The binder covers a stretch of β-sheet and an adjoining loop on LolB, an outer-membrane lipoprotein from Plesiomonas. The strands present a patch of small side chains bordered by arginines and lysines, while the loop offers a nonpolar proline and leucine. Every structure and binding effect described here is a computed prediction, and none should be taken as an experimental result.

Target sequence: MPKSIYLRLLPLTLVWLLSACVSTPTEPVGPAVSWSAHVQQLNDLSRFQARGTFAYLTPQRRQSARFFLQQKDAEHYQLLLLNPLGGTVLEISAAPGNITLKDNDGKTYQGVNADELVYRLTGMQIPVTNLRHWILGLPGDNDTYTLAGQRLATLQHVTPDGTWMMRYNSYDVNSNPVLPAAMELTQGDQRIKLKIDDWIL

Starting binder sequence: DKEFFKAFKEIVKLVAFVLEDEPDPSWEEIKEVMRKNAGGFTDEETLRMWEIYKKKAGEPNDFEKVIEYLDKAIQ

A model of the two together, with the target as the first chain:
Amino acid sequence: MPKSIYLRLLPLTLVWLLSACVSTPTEPVGPAVSWSAHVQQLNDLSRFQARGTFAYLTPQRRQSARFFLQQKDAEHYQLLLLNPLGGTVLEISAAPGNITLKDNDGKTYQGVNADELVYRLTGMQIPVTNLRHWILGLPGDNDTYTLAGQRLATLQHVTPDGTWMMRYNSYDVNSNPVLPAAMELTQGDQRIKLKIDDWIL
Amino acid sequence: DKEFFKAFKEIVKLVAFVLEDEPDPSWEEIKEVMRKNAGGFTDEETLRMWEIYKKKAGEPNDFEKVIEYLDKAIQ
Repeated sequence: MPKSIYLRLLPLTLVWLLSACVSTPTEPVGPAVSWSAHVQQLNDLSRFQARGTFAYLTPQRRQSARFFLQQKDAEHYQLLLLNPLGGTVLEISAAPGNITLKDNDGKTYQGVNADELVYRLTGMQIPVTNLRHWILGLPGDNDTYTLAGQRLATLQHVTPDGTWMMRYNSYDVNSNPVLPAAMELTQGDQRIKLKIDDWIL
Repeated sequence: DKEFFKAFKEIVKLVAFVLEDEPDPSWEEIKEVMRKNAGGFTDEETLRMWEIYKKKAGEPNDFEKVIEYLDKAIQ
């Protein structure tokens, strides 16, 4: 009786290779989200809302407000600053090349740069344009940063006027993707503290 | 009423957030920060909030004692 059945030794060799892999303990199923996969998830967040509190701290000024940020897409967002009664103190509406700021008296101001409008009307140097990405834990192309647990721990952004430094103090582990909850941004003697109470994705 | 105490609680939370890195803020510092963060209230309402705050905060100042009091007043 010919042993032509054993000409399938090639499949048995393949089974041995698979058996060697199977004998290795595997980690439980459930992705350890890599930094690159996390960044992709963050880049895919075009629409989100955030409610929180900020504090603007300098040697001469200690002021805070509640805020509501609503981003409709990468180029359209609204930011409200709120008083303790929940009334709107300042409203920023942004579109490409068109920033509108509305104050408590209903006066409107227009420009092309949100950071400059906010500074002109409030005296606060707030990098609103960059903060839309940084509050997600997402670095810009030219930012340097450090990681902890596959998420931003620190971020540095250099400009001609100085260097912004972000520290990510805690994350909201209940959001998906996991998003920052407490952050501190500094430039010179200015500190901006941010606390996100609610992420709505 | 409850709306006053809800807004007062929000103000105390803002003040605590502003001052959390200061180990022993003076009463004058706390008063000034409260006044600057009490937007939407009259000077009389802000003074009333300060009198309650001072009475409930203890010595040394404890923001959590005031928040506990306000939580009871709200319910």

The binder lays its first helix across this surface, with further contacts from its second helix and the loop following each. Every variant is made from the current lead, initially the starting binder, and is compared with it.

## Tryptophan at position 17

Variant F17W is predicted to be affinity-lowering. Binder Phe17, in the first helix, rests against target Thr53, Phe54, Ala55, Lys193, Leu194 and Lys195, and makes a backbone hydrogen bond with Lys193. Tryptophan keeps all these partners, but packing is lost elsewhere: binder Glu10, Leu14 and Glu20 no longer fit against target Pro84, Ala65 and Lys193, respectively. The larger ring probably disturbs the seating of the whole helix. Phe17 stays.

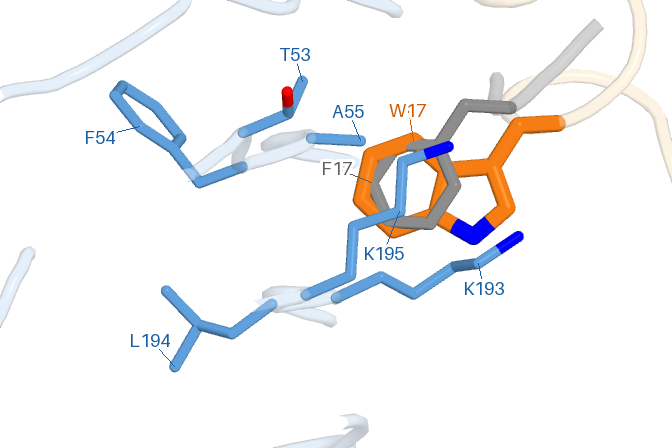
F17W is shown with the old side chain in gray, the new one in orange, and target Thr53, Phe54, Ala55, Lys193, Leu194 and Lys195 in blue. These views use one predicted model apiece and draw its polar contacts as dashes; some don't hold up in repeat predictions, and the text doesn't count them.

## Tryptophan at position 29

Should E29W be adopted, the target is expected to be held about equally tightly. Binder Glu29, in the second helix, forms a salt bridge with target Arg62, whereas tryptophan lies against the same arginine. Aromatic rings associate well with guanidinium groups, so one favorable interaction may be replacing another. The mutation is not carried forward.

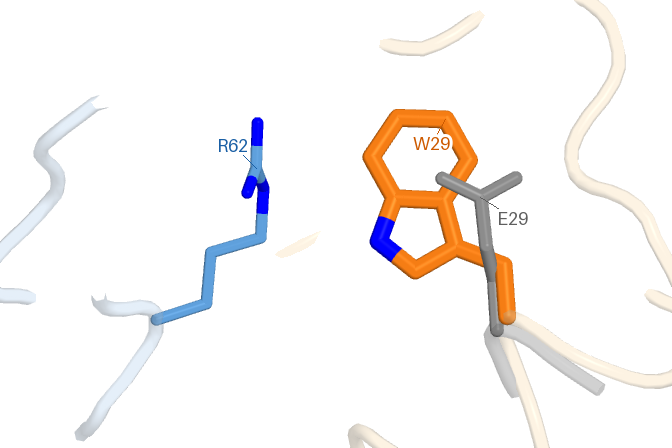
E29W is shown beside target Arg62.

## Valine at position 39

G39V against the current lead gives the predicted binding advantage to the variant. Binder Gly39, in the loop after the second helix, only grazes target Asn83 and Pro84. Valine extends this light contact to target Val89, and nearby binder Phe41 gains packing against target Pro84. Because valine's own contacts are slight, the benefit may come from a β-branched residue restraining a flexible loop. G39V joins the lead.

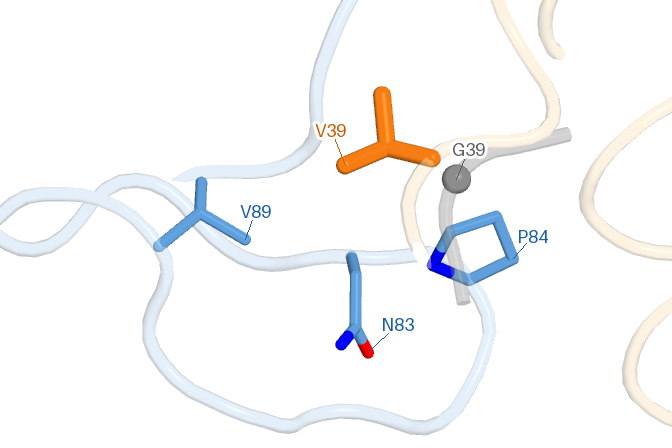
G39V is shown with target Asn83, Pro84 and Val89.

## Alanine at position 3

Variant E3A is modelled as affinity-preserving. Binder Glu3, near the start of the first helix, merely brushes target Leu85, and alanine makes no lasting contact with the target. Binder Ala7 gains contact with target Pro84, without evident benefit. Position 3 appears peripheral to the interface, and the lead keeps its glutamate.

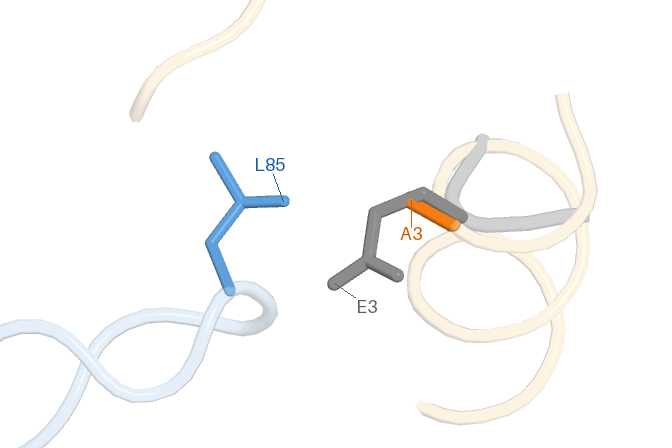
E3A is shown with target Leu85.

## Proline at position 19

Should L19P be adopted, the target is predicted to be held far more weakly. In the current lead, binder Leu19 sits at the end of the first helix and leans on target Arg62. With proline, the binder cannot be placed reliably on the target. Proline lacks an amide hydrogen and constrains the backbone, so it plausibly distorts the helix end and the acidic loop that follows. Leu19 stays.

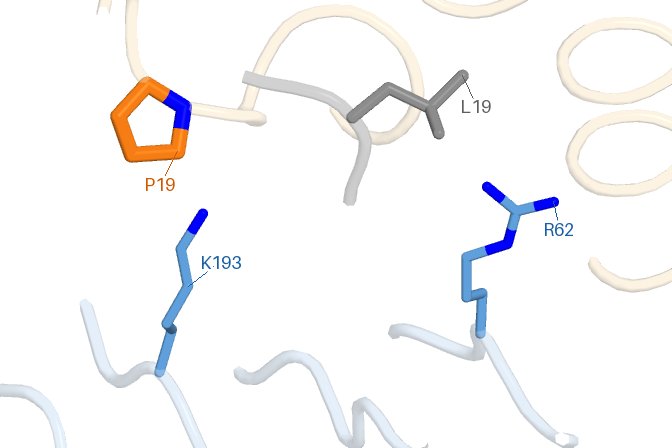
L19P is superimposed on the current lead's pose, with target Arg62 and Lys193.

## Leucines at positions 21 and 39

D21L+V39L against the current lead gives a large predicted binding advantage to the lead. Binder Asp21, in the loop after the first helix, forms salt bridges with target Arg191 and Lys193, although it also lies near the like charge of target Glu184. Leucine gives up the bridges and only skims these residues. At binder position 39 the contacts remain faint, with target Gln63 replacing Val89. Binder Leu14 also loses its packing against target Ser64 and Ala65. Lost charge pairing is a likely cost, but the effects of the two mutations cannot be separated, and neither is kept.

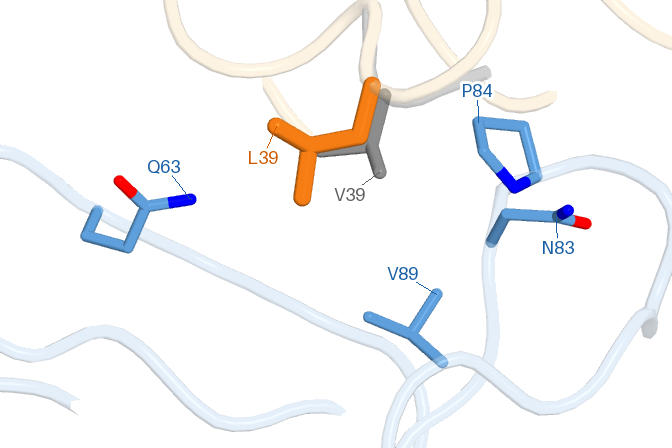
V39L is shown with target Gln63, Asn83, Pro84 and Val89.

## Glutamate at position 13

Variant K13E is computed to be affinity-enhancing. Binder Lys13, in the first helix, has no persistent partner on the target, whereas glutamate forms a salt bridge with target Arg66. Its neighbors engage as well: binder Glu10 gains a salt bridge to that arginine, and binder Leu14 now rests against it. The charge reversal seems to turn this part of the helix into an acidic site that suits Arg66. K13E is carried forward alongside G39V.

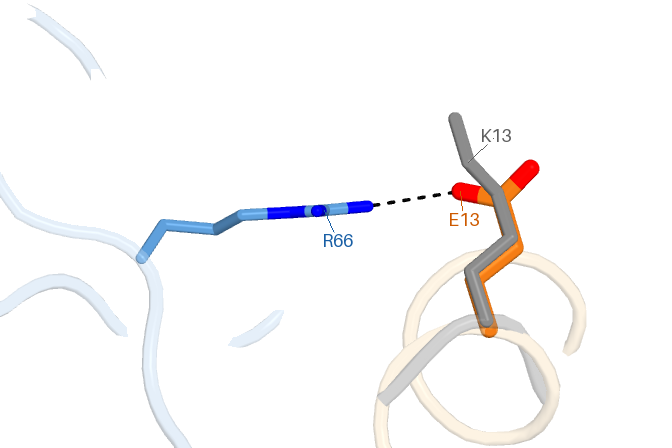
K13E is shown beside target Arg66.

## Tyrosine at position 21

Should D21Y be adopted, the target is expected to be held more weakly. The salt bridges from binder Asp21 to target Arg191 and Lys193 disappear, leaving tyrosine in glancing contact with Lys193. Binder Glu20 also loses its packing against that lysine. Any relief from repulsion by target Glu184 apparently fails to compensate. This single mutation suggests that the negative charge matters here, in keeping with the earlier variant containing Leu21. The lead retains Asp21.

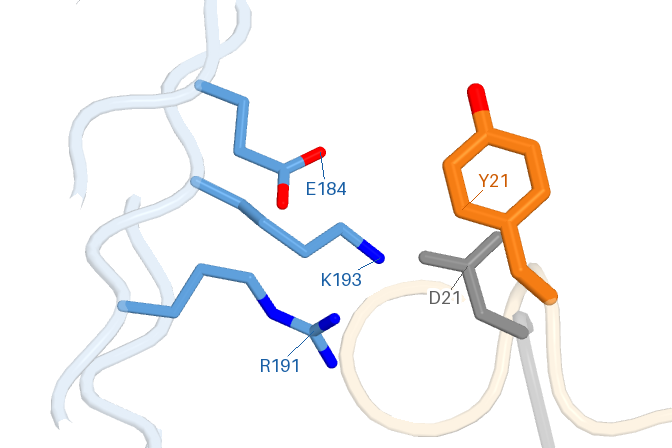
D21Y is shown with target Glu184, Arg191 and Lys193.

## Tryptophan at 18, glutamine at 29

Between V18W+E29Q and the current lead, predicted binding favors the lead by a wide margin. Binder Val18, in the first helix, fits against target Arg62 and Ser64, while binder Glu29 pairs with Arg62. The variant has no dependable bound arrangement from which to read new contacts. Since E29W removed the charge at position 29 without a clear penalty, crowding by Trp18 is the likelier cause, though it is not tested alone. Both mutations are set aside.

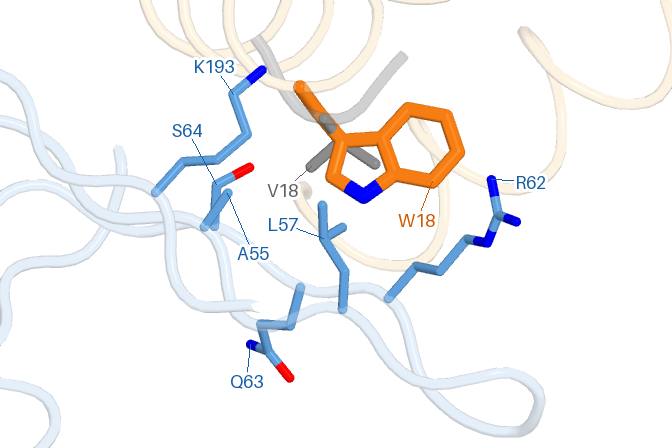
V18W is shown with target Ala55, Leu57, Arg62, Gln63, Ser64 and Lys193.

## Valine at 11, isoleucine at 18

Variant I11V+V18I is predicted to be affinity-enhancing. Both positions lie in the binder's first helix. Val11, though shorter than isoleucine, keeps the contact with target Pro84. Ile18 retains target Arg62 and Ser64 and also reaches Leu57 and Gln63. Binder Leu14 loses a backbone hydrogen bond to target Ser64, and binder Asn37 also gives up a hydrogen bond to that serine. Broader packing at position 18 may outweigh these losses, but the gain can only be assigned to the pair. Both mutations enter the lead.

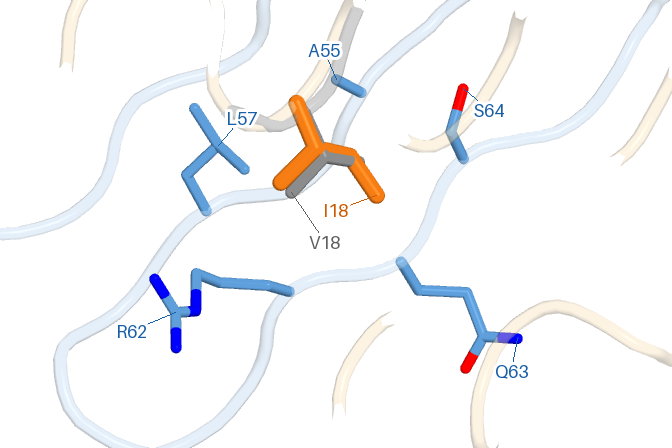
V18I is shown with target Ala55, Leu57, Arg62, Gln63 and Ser64.

## Aspartate at position 29

Should E29D be adopted, the modelled hold on the target stays about as tight. In the current lead, binder Glu29 both lies against target Arg62 and forms a salt bridge with it. The shorter aspartate loses the packing but preserves the bridge, suggesting that side-chain length matters little opposite this flexible arginine. The lead is unchanged.

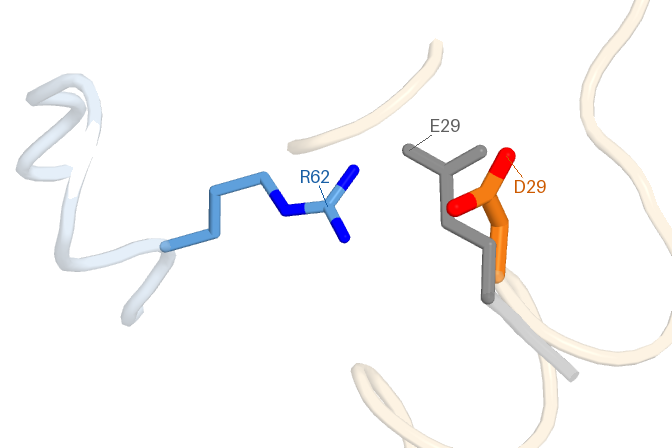
E29D is shown beside target Arg62.

## Glutamine at position 22

E22Q against the current lead is roughly a tie in predicted binding. Binder Glu22, in the loop after the first helix, also forms a salt bridge with target Arg62, and glutamine replaces it with a hydrogen bond. A neutral partner may suffice because binder Glu29 still offers the arginine a negative charge. Glu22 stays.

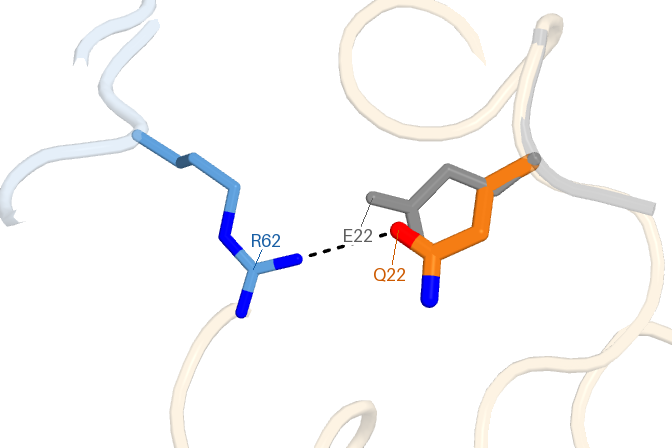
E22Q is shown beside target Arg62.

## Threonine at position 39

Variant V39T is modelled as affinity-preserving. Binder Val39 now sits against target Asn83, and threonine does the same. The two side chains are β-branched and similar in size, so shape appears to count for more than strict hydrophobicity in this loop. The lead keeps Val39.

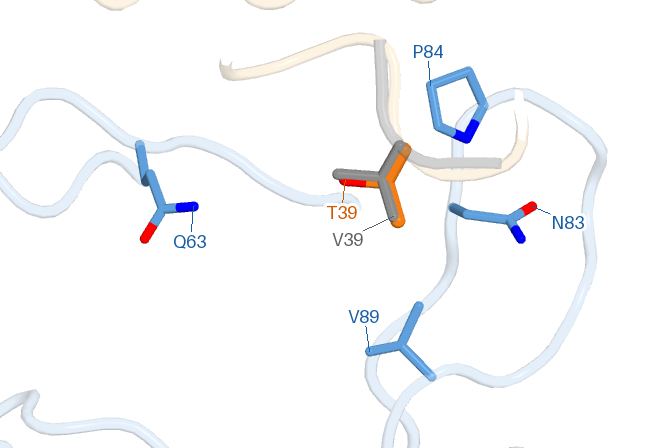
V39T is shown with target Gln63, Asn83, Pro84 and Val89.

## Arginine at 18, glutamine at 37

Should I18R+N37Q be adopted, the target is expected to be held far more weakly. Binder Ile18 nestles among target Leu57, Arg62, Gln63 and Ser64, while binder Asn37, in the second helix, hydrogen-bonds to the backbone of Arg62 and Ser64. The variant's placement is too uncertain to define contacts. Arginine would bring bulk and positive charge close to target Arg62, and the longer glutamine could misalign the backbone bonds. Either or both may be responsible, and neither is kept.

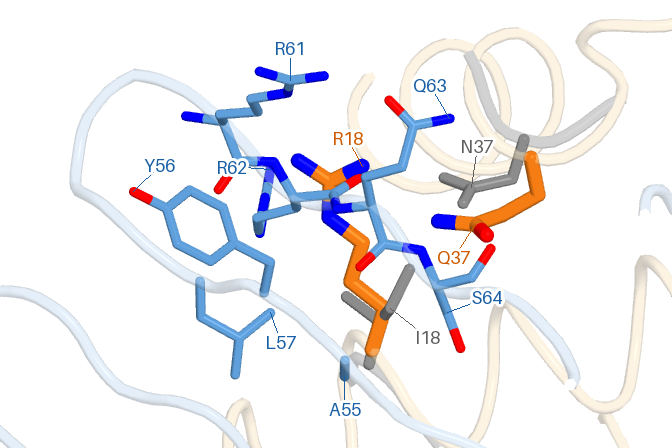
I18R+N37Q is superimposed on the current lead's pose, with target Ala55 to Leu57 and Arg61 to Ser64.

## Proline at 19, valine at 20

L19P+E20V against the current lead leaves the lead far ahead in predicted binding. Binder Leu19 now has only marginal contact with target Arg62, while binder Glu20, in the adjoining loop, lies along target Lys193 and forms a salt bridge with it. No trustworthy complex emerges for the variant. Proline alone had a similar effect in an earlier lead and may be sufficient here, so the separate cost of losing Glu20 is unknown. Neither mutation is adopted.

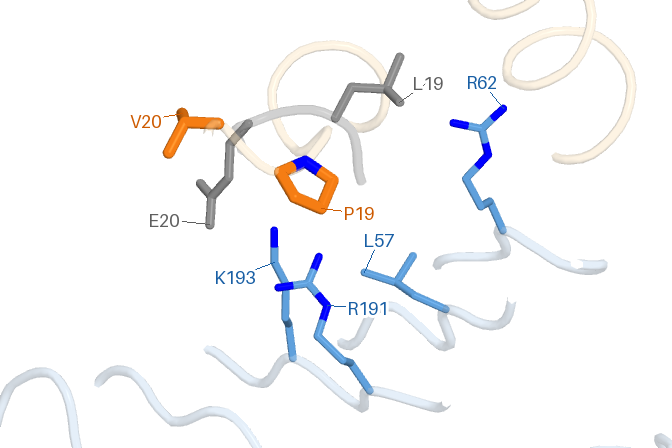
L19P+E20V is superimposed on the current lead's pose, with target Leu57, Arg62, Arg191 and Lys193.

## The preferred design

The best design of the series carries I11V+K13E+V18I+G39V. It is predicted to bind far better than the starting binder, and its interface is modelled with confidence.

Final binder sequence: DKEFFKAFKEVVELVAFILEDEPDPSWEEIKEVMRKNAVGFTDEETLRMWEIYKKKAGEPNDFEKVIEYLDKAIQ

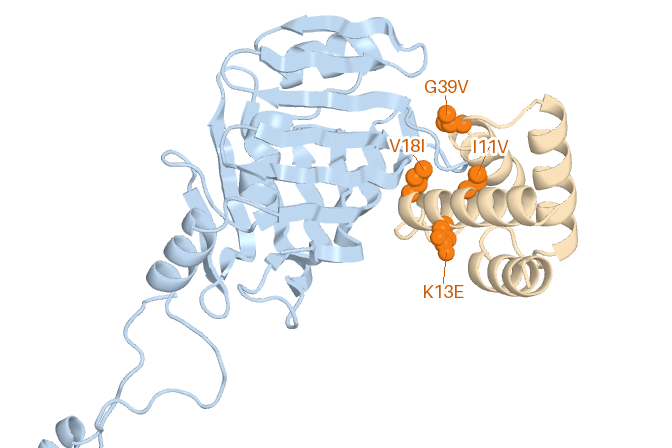
The final complex is shown with the target in pale blue, the binder in pale orange, and the side chains that differ from the start as orange spheres.

The predictions favor a binder whose first helix sets well-sized nonpolar side chains on the target's strands: Leu14, phenylalanine rather than tryptophan at 17, and isoleucine at 18, tested together with valine at 11. Binder Ala7, Val11, Val39 and Phe41 cover the target loop from Asn83 to Leu85, with a small β-branched residue, valine or threonine, preferred at 39. Binder Asn37 adds hydrogen bonds to the strand backbone.

Around this core, the predictions favor acidic residues facing the target's basic ones: binder Glu10 and Glu13 for target Arg66, Glu20 for Lys193, and Asp21 for Arg191 and Lys193. The partners of target Arg62 are more tolerant, with binder position 22 accepting glutamine and position 29 accepting aspartate or tryptophan, one change at a time. The models disfavor proline at 19 and bulky uncharged residues at 21, and they argue against tryptophan or arginine at 18, although those two appear only alongside a second mutation.